The starting design is an antibody Fv, modelled against an excisionase family DNA-binding protein from Desulfobulbus.

Target: MSILNQKYITYAEAQELYSVGRSRLQRLVVNGVIEAYRPGKETLLDSASLHIWFQSTKIKPVARRGRPRRNAPRK

Starting design: VH: EVQLQQSGVELVRAGSSVKMSCKASGYTFTNHPMNWVKQRPGQGLEWIGYNKIEADSTTYNEKFKGKTTLTVDKSSNTAYMQLRSLTSEDSAVYFCARRRSFRHGDPREYWGQGTTLTVSS VL: DIQMTQIPSSLSASLGDRVSISCRASQDIDHVLNWYQQKPDGTIKLLIYFTNNLQSGVPSRFSGSGSGTDYSLTISNLEQEDIATYFCQQALSKPATFGGGTKLEIK

Structure prediction before any mutation:
Amino acid sequence: MSILNQKYITYAEAQELYSVGRSRLQRLVVNGVIEAYRPGKETLLDSASLHIWFQSTKIKPVARRGRPRRNAPRK
Amino acid sequence: EVQLQQSGVELVRAGSSVKMSCKASGYTFTNHPMNWVKQRPGQGLEWIGYNKIEADSTTYNEKFKGKTTLTVDKSSNTAYMQLRSLTSEDSAVYFCARRRSFRHGDPREYWGQGTTLTVSS
Amino acid sequence: DIQMTQIPSSLSASLGDRVSISCRASQDIDHVLNWYQQKPDGTIKLLIYFTNNLQSGVPSRFSGSGSGTDYSLTISNLEQEDIATYFCQQALSKPATFGGGTKLEIK
């Protein structure tokens, strides 16, 4: 049931799970930031690399440093 | 223990070619892309390209496409970089670096010791 | 190509100090920012990947932060072994590109 237990997930699953737009995911995949694999017609994303990248976008509790923009989950 | 052992110092004449090696050990060679990086004296680092060994593909920084050829020999776990038409601008230290692979459960990046190339006129 | 501007180019500090190195990208690099250390003997290793993830074995006195175009590396409680040149690198867009480096010396 949990997508987090899948080694590979689709673009649609990644967009739903992380609320990140398809074009942003595609940029990460094209440049090898998120590993991907295409056994048939559908591209599958490596869930581990995606998760680790996503965690780097989280807002930190300490805000003494000004940040350029508030970080929020994206669709 | 992961190790990347690069070939020794190269002294070559301008206009010639050189082929340097990067022998990998301590991991599954095909699971990790191999990067190549150039460092000129007193300057920063430039990414040259990589071999995605699992996919039998090579990607180059456009700046280096006419200058370099990146190959691998899977039977000896060795990556190679050939530089051609050498000029003084090619005098540098060249590094190989094993890219991490999250999907193979190995997020560590390792660098070779570097190969120093000096091009004489 | 994405240009990486690294400031300062050199830095002199005392043991135990807290120092920060700034790295600015010419466009949004979406947290795909790495930090490298080059020791005086020329050896290079990865310190931090994806802005703030320490590679295993890297001391916790190293930390990274940033978003968008602005990123930083902080070294707290500076030690003698931290004498090195530090480079940032964006790896979002090919070609991956590096900052010009920051040479750290202990006075």
């Amino acid at each position: 049931m949990s997508i987090l237990n899948q080694k590979y997930i689709t673009y649609a699953e990644a967009q739903e799970l992380y609320s990140v737009g398809r074009s942003r995911l595609q940029r990460l995949v094209v440049n090898g930031v998120i590993e991907a694999y295409r056994p048939g017609k559908e591209t599958l994303l490596d869930s581990a690399s995606l998760h680790i990248w996503f965690q780097s976008t989280k807002i930190k509790p300490v805000a003494r440093r000004g940040r350029p923009r508030r970080n929020a989950p994206r669709k | 223990e992961v190790q990347l052992q690069q070939s020794g110092v190269e002294l070559v004449r301008a206009g010639s070619s050189v082929k340097m090696s990067c022998k990998a050990s301590g991991y599954t060679f095909t699971n990790h892309p191999m990067n190549w990086v150039k460092q000129r004296p007193g300057q920063g680092l430039e990414w040259i390209g990589y071999n995605k060994i699992e996919a039998d593909s090579t990607t180059y920084n456009e700046k280096f496409k006419g200058k370099t050829t990146l190959t691998v020999d899977k039977s000896s776990n060795t990556a190679y970089m050939q530089l051609r038409s050498l000029t003084s601008e090619d005098s540098a230290v060249y590094f190989c670096a094993r890219r991490r692979s999250f999907r193979h459960g190995d997020p560590r990046e390792y660098w070779g010791q570097g190969t120093t190339l000096t091009v004489s006129s | 190509d994405i240009q990486m501007t690294q400031i300062p180019s050199s830095l002199s500090a005392s043991l135990g100090d807290r120092v920060s190195i700034s790295c600015r990208a010419s466009q949004d690099i979406d947290h795909v920012l790495n930090w490298y250390q080059q020791k005086p003997d020329g050896t290079i290793k990865l310190l931090i990947y994806f802005t703030n993830n320490l590679q295993s074995g890297v001391p916790s006195r190293f930390s990274g932060s940033g978003s968008g175009t602005d990123y930083s590396l902080t070294i707290s409680n500076l030690e003698q072994e931290d004498i090195a040149t530090y480079f940032c690198q964006q790896a979002l867009s090919k070609p991956a590109t590096f900052g010009g480096g920051t040479k750290l010396e202990i006075k």

All structures and outcomes here are computed predictions, and none has been measured. H: and L: mark the antibody's heavy and light chains, each numbered sequentially, and unprefixed residues belong to the target.

The light chain lies against target helices: L:Phe50 packs on Ile52, Trp53 and the loop residue Val33, while L:Asp30 forms a salt bridge with Arg24. From CDR-H3, H:Phe102 rests on Ser49 and Ile52, and H:Arg103 pairs with Glu35. This design is the first parent sequence, meaning the best so far, against which each candidate is compared.

## Candidate 1

The replacements are L:V32P/L:Y49R/L:N52W/L:N53D. L:Val32 packs on Val33, framework residue L:Tyr49 grazes Ile52, and both asparagines brush Ser56. Predicted affinity decreases. The model finds no reliable pose, and no single replacement can be blamed.

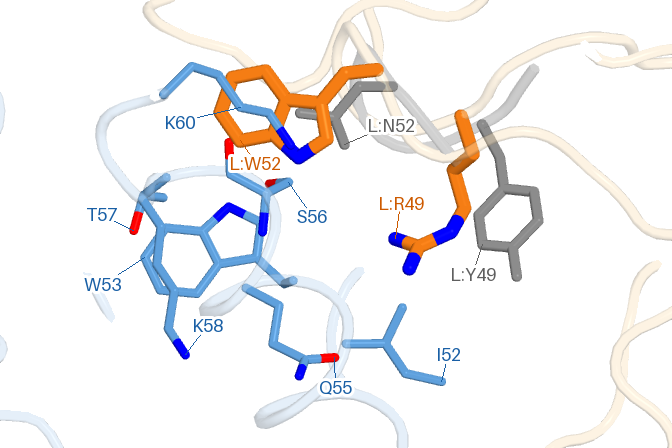
L:N52W and L:Y49R, overlaid on the parent's pose near Ile52, Trp53 and Ser56, with old side chains gray, new ones orange and target residues blue. The close-ups each come from a single predicted structure, whose polar contacts are dashed; a bond that most other predictions lack is treated as absent in the text.

## Candidate 2

H:S101P replaces a CDR-H3 serine that only skims Glu35. The predicted effect is negative, and the placement becomes uncertain. So faint a contact explains little, though proline may distort the loop carrying H:Phe102 and H:Arg103.

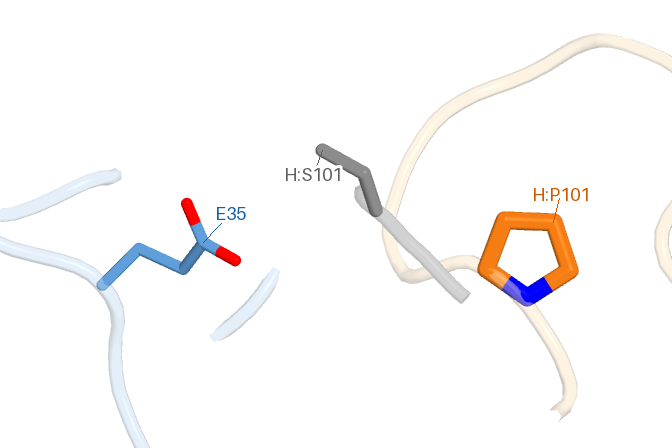
H:S101P beside Glu35.

## Candidate 3

L:F50S changes the CDR-L2 residue that packs on Val33, Ile52 and Trp53. By the model, this candidate is less likely to bind. No dependable pose emerges, probably because a small polar serine cannot cover the hydrophobic patch as the ring does.

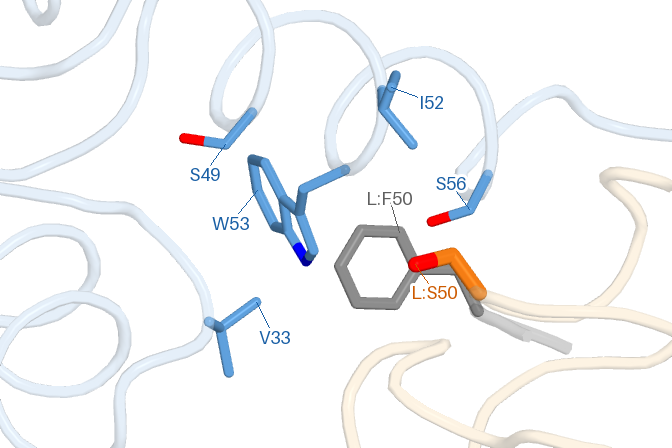
L:F50S facing Val33, Ile52 and Trp53.

## Candidate 4

Next comes H:F102P/L:H31N/L:N52S/L:L92F. Besides its packing, H:Phe102 makes a backbone hydrogen bond to Glu35. L:His31 lies on Ser56 and Thr57, L:Asn52 brushes Ser56, and L:Leu92 packs on Arg27 with its backbone bonded to Asn31. Predicted affinity falls. The complex is unresolved, and the four effects cannot be separated.

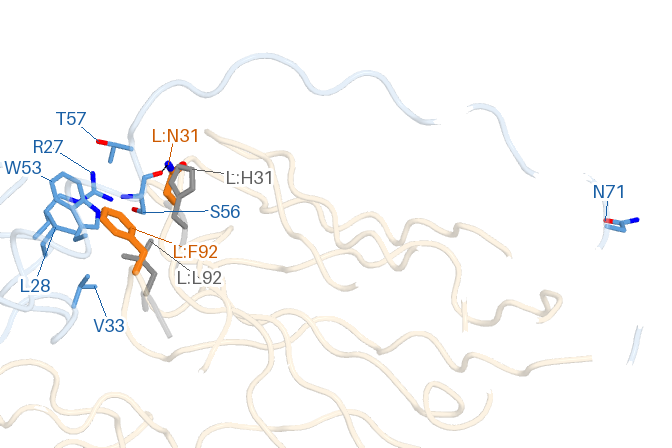
L:L92F and L:H31N near Arg27, Leu28, Ser56 and Thr57.

## Candidate 5

L:D28S/L:N53L alters two marginal contacts, with Arg27 and Ser56 respectively. The model rates binding as less likely and settles on no pose. Losing a negative charge near arginine, or a polar group near serine, could be responsible.

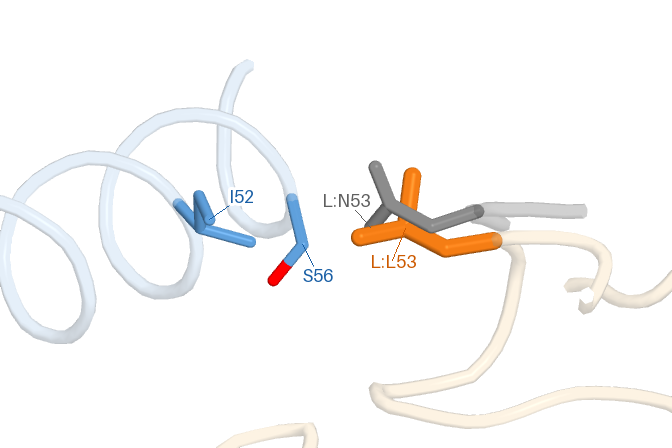
L:N53L near Ile52 and Ser56.

## Candidate 6

L:H31N/L:L92F revisits the CDR-L1 histidine on Ser56 and Thr57 and the CDR-L3 leucine on Arg27. The predicted effect is negative, with no trustworthy placement. This pair is thus unfavorable even without the other replacements of candidate 4.

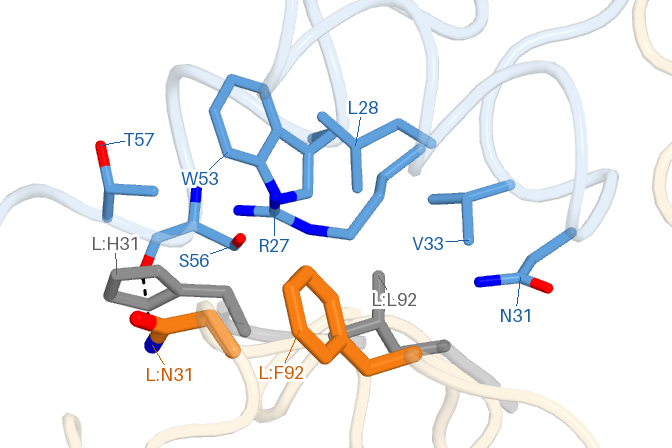
L:L92F and L:H31N with Arg27, Asn31, Ser56 and Thr57.

## Candidate 7

L:H31N/L:L92D changes the same two contacts, now putting an acid near Arg27. Predicted affinity again decreases, and the pose is undetermined. Any charge attraction seems insufficient, although the shared L:H31N could be the problem.

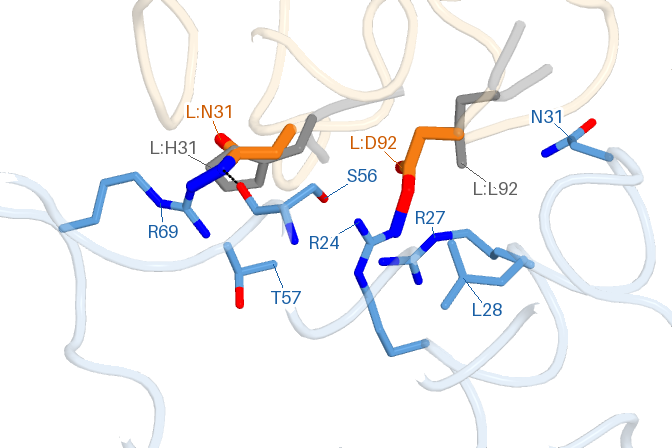
L:L92D and L:H31N near Arg24, Arg27, Ser56 and Thr57.

## Candidate 8

L:H31I/L:A91W replaces that histidine on Ser56 and Thr57, along with a CDR-L3 alanine that hardly reaches Asn31 and Val33. Predicted affinity increases, and this becomes the parent sequence.

L:Ile31 keeps both contacts and adds Trp53. L:Trp91 packs on Gly32 and Val33, and its backbone bonds to Asn31. Elsewhere, L:Asn52 and L:Asn53 gain hydrogen bonds to Ser56 and H:Arg103 packs on Tyr8, while H:Arg99 loses its bond to Gly32. Fuller hydrophobic burial plausibly helps, but neither replacement is tested alone.

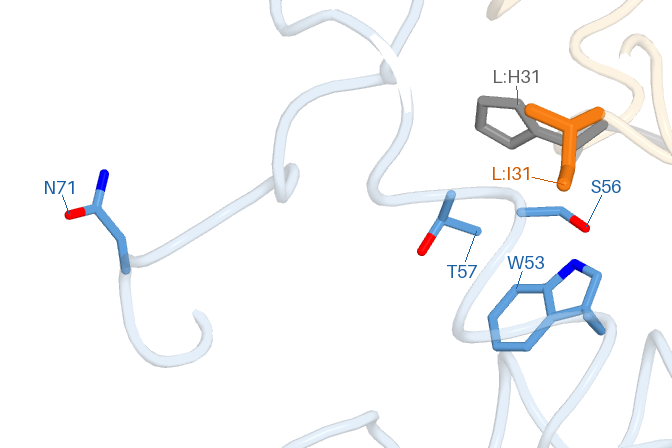
L:H31I against Trp53, Ser56 and Thr57.

## Candidate 9

The replacements are H:E54Q/H:A55R/L:N52S/L:L92D. Neither CDR-H2 residue has a steady target contact. L:Asn52 now bonds to the Ser56 backbone and packs on Ile59, and L:Leu92 packs on Arg27 and Leu28. Predicted affinity drops sharply, and no credible pose remains. Placing a charge against Leu28 is one possible cause among several.

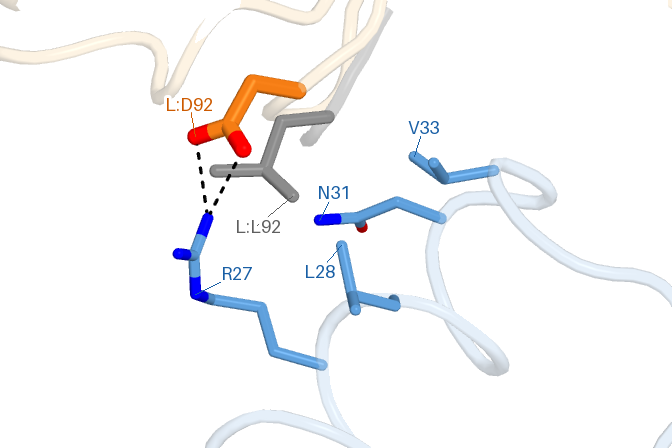
L:L92D near Arg27 and Leu28.

## Candidate 10

In H:R103E/L:I31R/L:V32L/L:L92Y, the outgoing arginine contacts Tyr8, Glu35 and Asp46. The light-chain residues pack on Trp53, Ser56 and Thr57 (L:Ile31), Val33 (L:Val32), and Arg27 and Leu28 (L:Leu92). The predicted effect is strongly negative, leaving the arrangement unclear. Glutamate would face two target acids, a likely repulsion, but the other replacements may contribute.

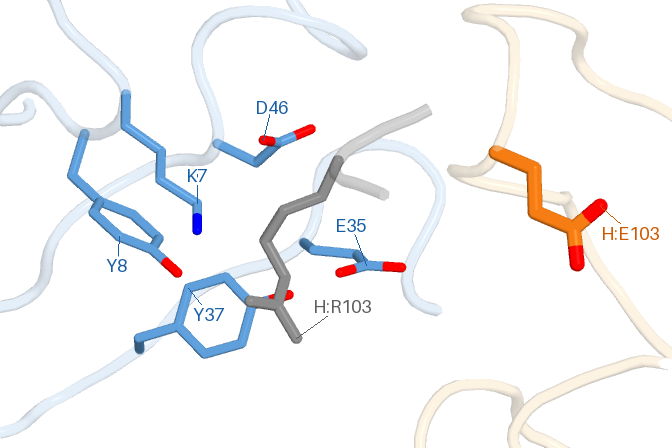
H:R103E, overlaid on the parent's pose near Tyr8, Glu35 and Asp46.

## Candidate 11

L:L92Y alone replaces the leucine on Arg27 and Leu28. Binding is much less likely, by the model, which cannot place the antibody with confidence. Together with the phenylalanine and aspartate candidates, this suggests a site suited to a medium aliphatic side chain, though only tyrosine is isolated.

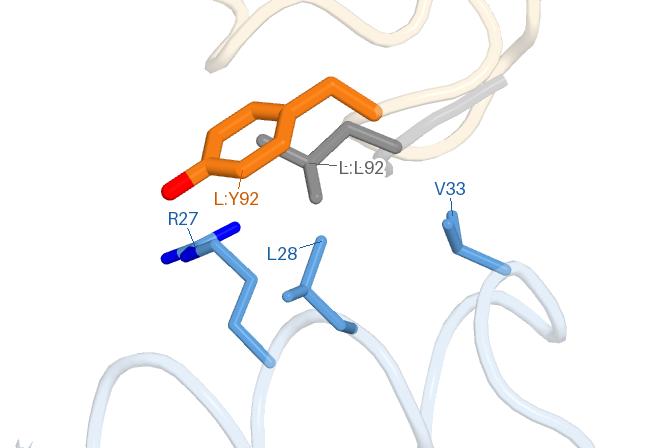
L:L92Y beside Arg27, Leu28 and Val33.

## Candidate 12

H:K52L/L:A96G changes a CDR-H2 lysine that grazes Ala36 and a CDR-L3 alanine with no lasting target contact. Predicted affinity decreases greatly, and no pose is well defined. The parent's contacts do not explain this.

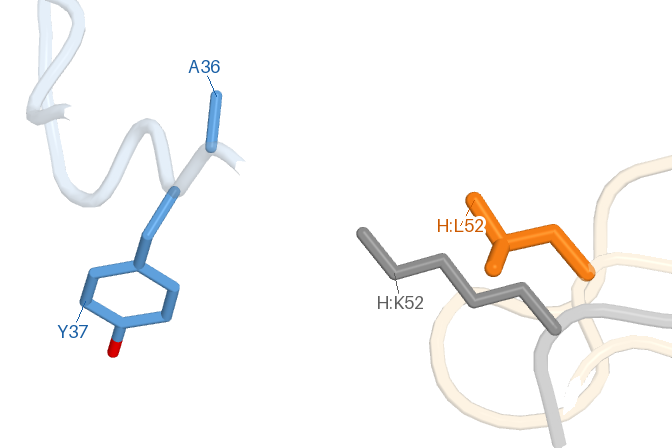
H:K52L near Ala36 and Tyr37.

## Candidate 13

H:R103L/L:D30N/L:I31N/L:K94V replaces both salt-bridge partners, those of Glu35 and Arg24, plus the isoleucine on Trp53 and a lysine that now only skims Asn31. The predicted effect is heavily negative, with no convincing complex. Removing both charge pairs is a plausible but unisolated cause.

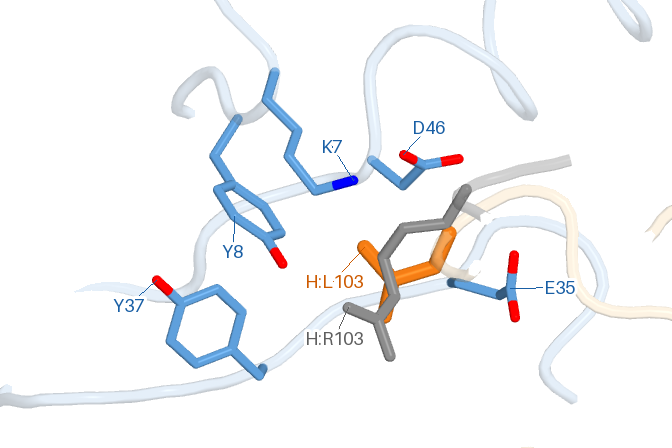
H:R103L near Tyr8, Glu35 and Asp46.

## Candidate 14

L:K94I replaces only that CDR-L3 lysine at the edge of Asn31. Predicted affinity increases substantially, making this the parent sequence. L:Ile94 packs on Val30 and Asn31, H:Arg99 gains a hydrogen bond to Asn31, and L:Phe50 extends to Ser56. A branched hydrophobic side chain probably suits Val30 better than a flexible charged one. The similar valine in candidate 13 may have been masked by its companions.

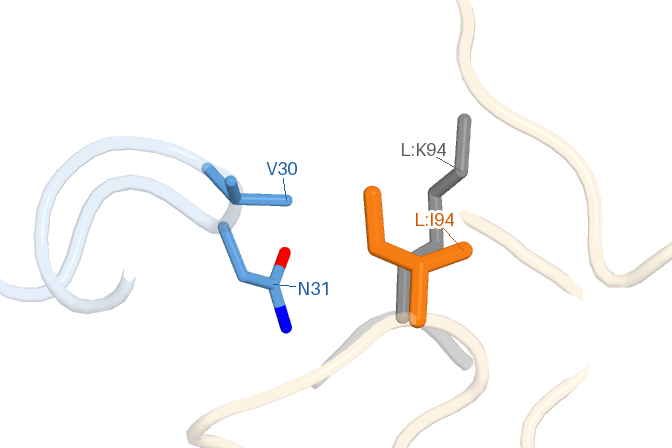
L:K94I against Val30 and Asn31.

## Candidate 15

H:P107N changes a CDR-H3 proline with no stable target contact. Predicted affinity is essentially unchanged, so the parent sequence stays. The asparagine makes no steady contact either, which fits the neutral result.

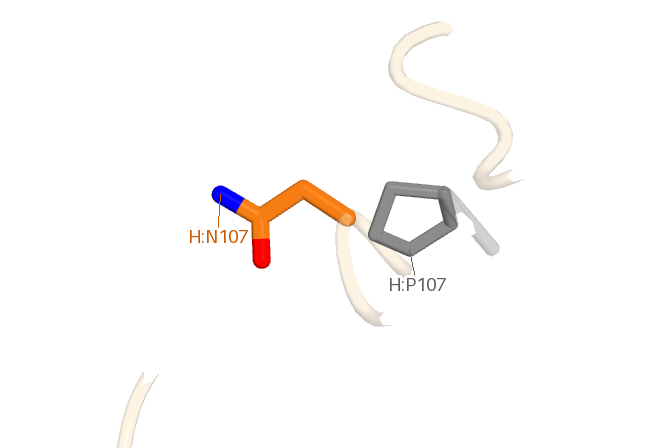
H:P107N, with no target residue close enough to be drawn.

## Candidate 16

H:E54D/H:F102P/H:P107N/L:T51A replaces the phenylalanine on Ser49 and Ile52 and three residues lacking steady contacts. The model finds this candidate more likely to bind, and all four replacements are kept.

H:Asp54 hydrogen bonds to Tyr37, and H:Pro102 packs on Ala48 as well as Ser49 and Ile52. H:Asn107 just grazes Ile52, while L:Ala51 makes no regular contact. H:Arg103 loses its backbone bond to Lys7 and its packing on Glu35. The new contacts may explain the gain, but credit cannot be assigned: H:P107N alone is neutral, and H:F102P also appears in the unfavorable candidate 4.

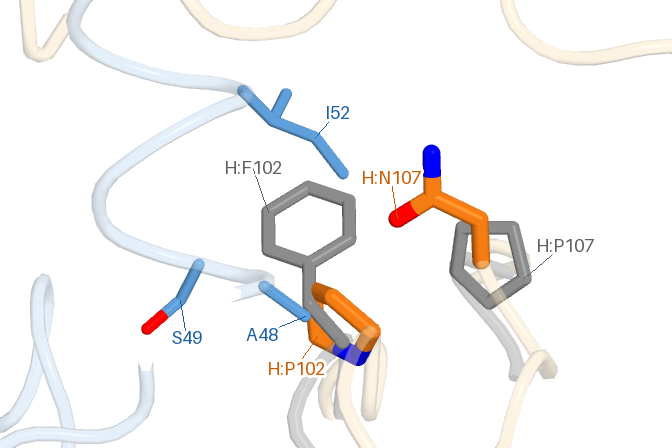
H:F102P and H:P107N near Ala48, Ser49 and Ile52.

## What the predictions favor

Candidate 16 is the best design overall, with a confidently modelled interface and far higher predicted affinity than the start. It carries H:E54D/H:F102P/H:P107N and L:H31I/L:T51A/L:A91W/L:K94I.

Final design: VH: EVQLQQSGVELVRAGSSVKMSCKASGYTFTNHPMNWVKQRPGQGLEWIGYNKIDADSTTYNEKFKGKTTLTVDKSSNTAYMQLRSLTSEDSAVYFCARRRSPRHGDNREYWGQGTTLTVSS VL: DIQMTQIPSSLSASLGDRVSISCRASQDIDIVLNWYQQKPDGTIKLLIYFANNLQSGVPSRFSGSGSGTDYSLTISNLEQEDIATYFCQQWLSIPATFGGGTKLEIK

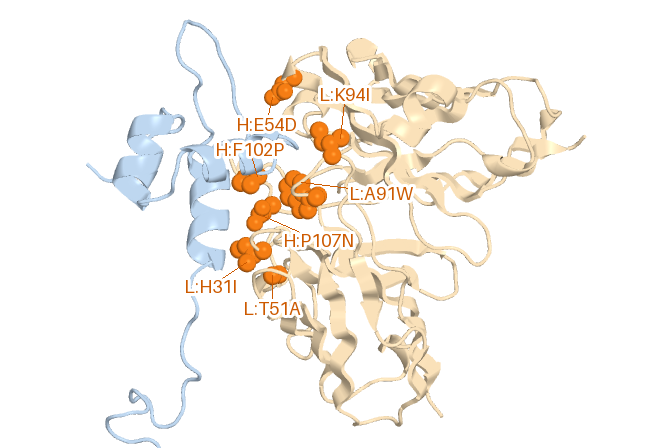
The final complex, with the target pale blue, the antibody pale orange and side chains that differ from the start as orange spheres.

The predictions favor hydrophobic cover from Val30 and Val33 across to Ile52 and Trp53. That means aromatic rings at L:Phe50 and L:Trp91, and aliphatic side chains at L:Ile31, L:Val32 and L:Ile94, with L:Leu92 on Arg27 and Leu28. Single replacements give the clearest evidence for L:Phe50, L:Leu92 and L:Ile94. Compact H:Pro102 fits against Ala48, Ser49 and Ile52.

Around this core, the favored design matches charges, with L:Asp30 on Arg24 and H:Arg103 on Glu35. It also supplies hydrogen bonds: L:Asn52 and L:Asn53 to Ser56, H:Lys52 and H:Asp54 to Tyr37, and H:Arg99 and the CDR-L3 backbone to Asn31.

The model argues against serine in place of L:Phe50, tyrosine in place of L:Leu92 and proline in place of H:Ser101. On weaker evidence from combined replacements, it also disfavors phenylalanine or aspartate in place of L:Leu92, asparagine or arginine in place of L:Ile31, and removing either salt bridge.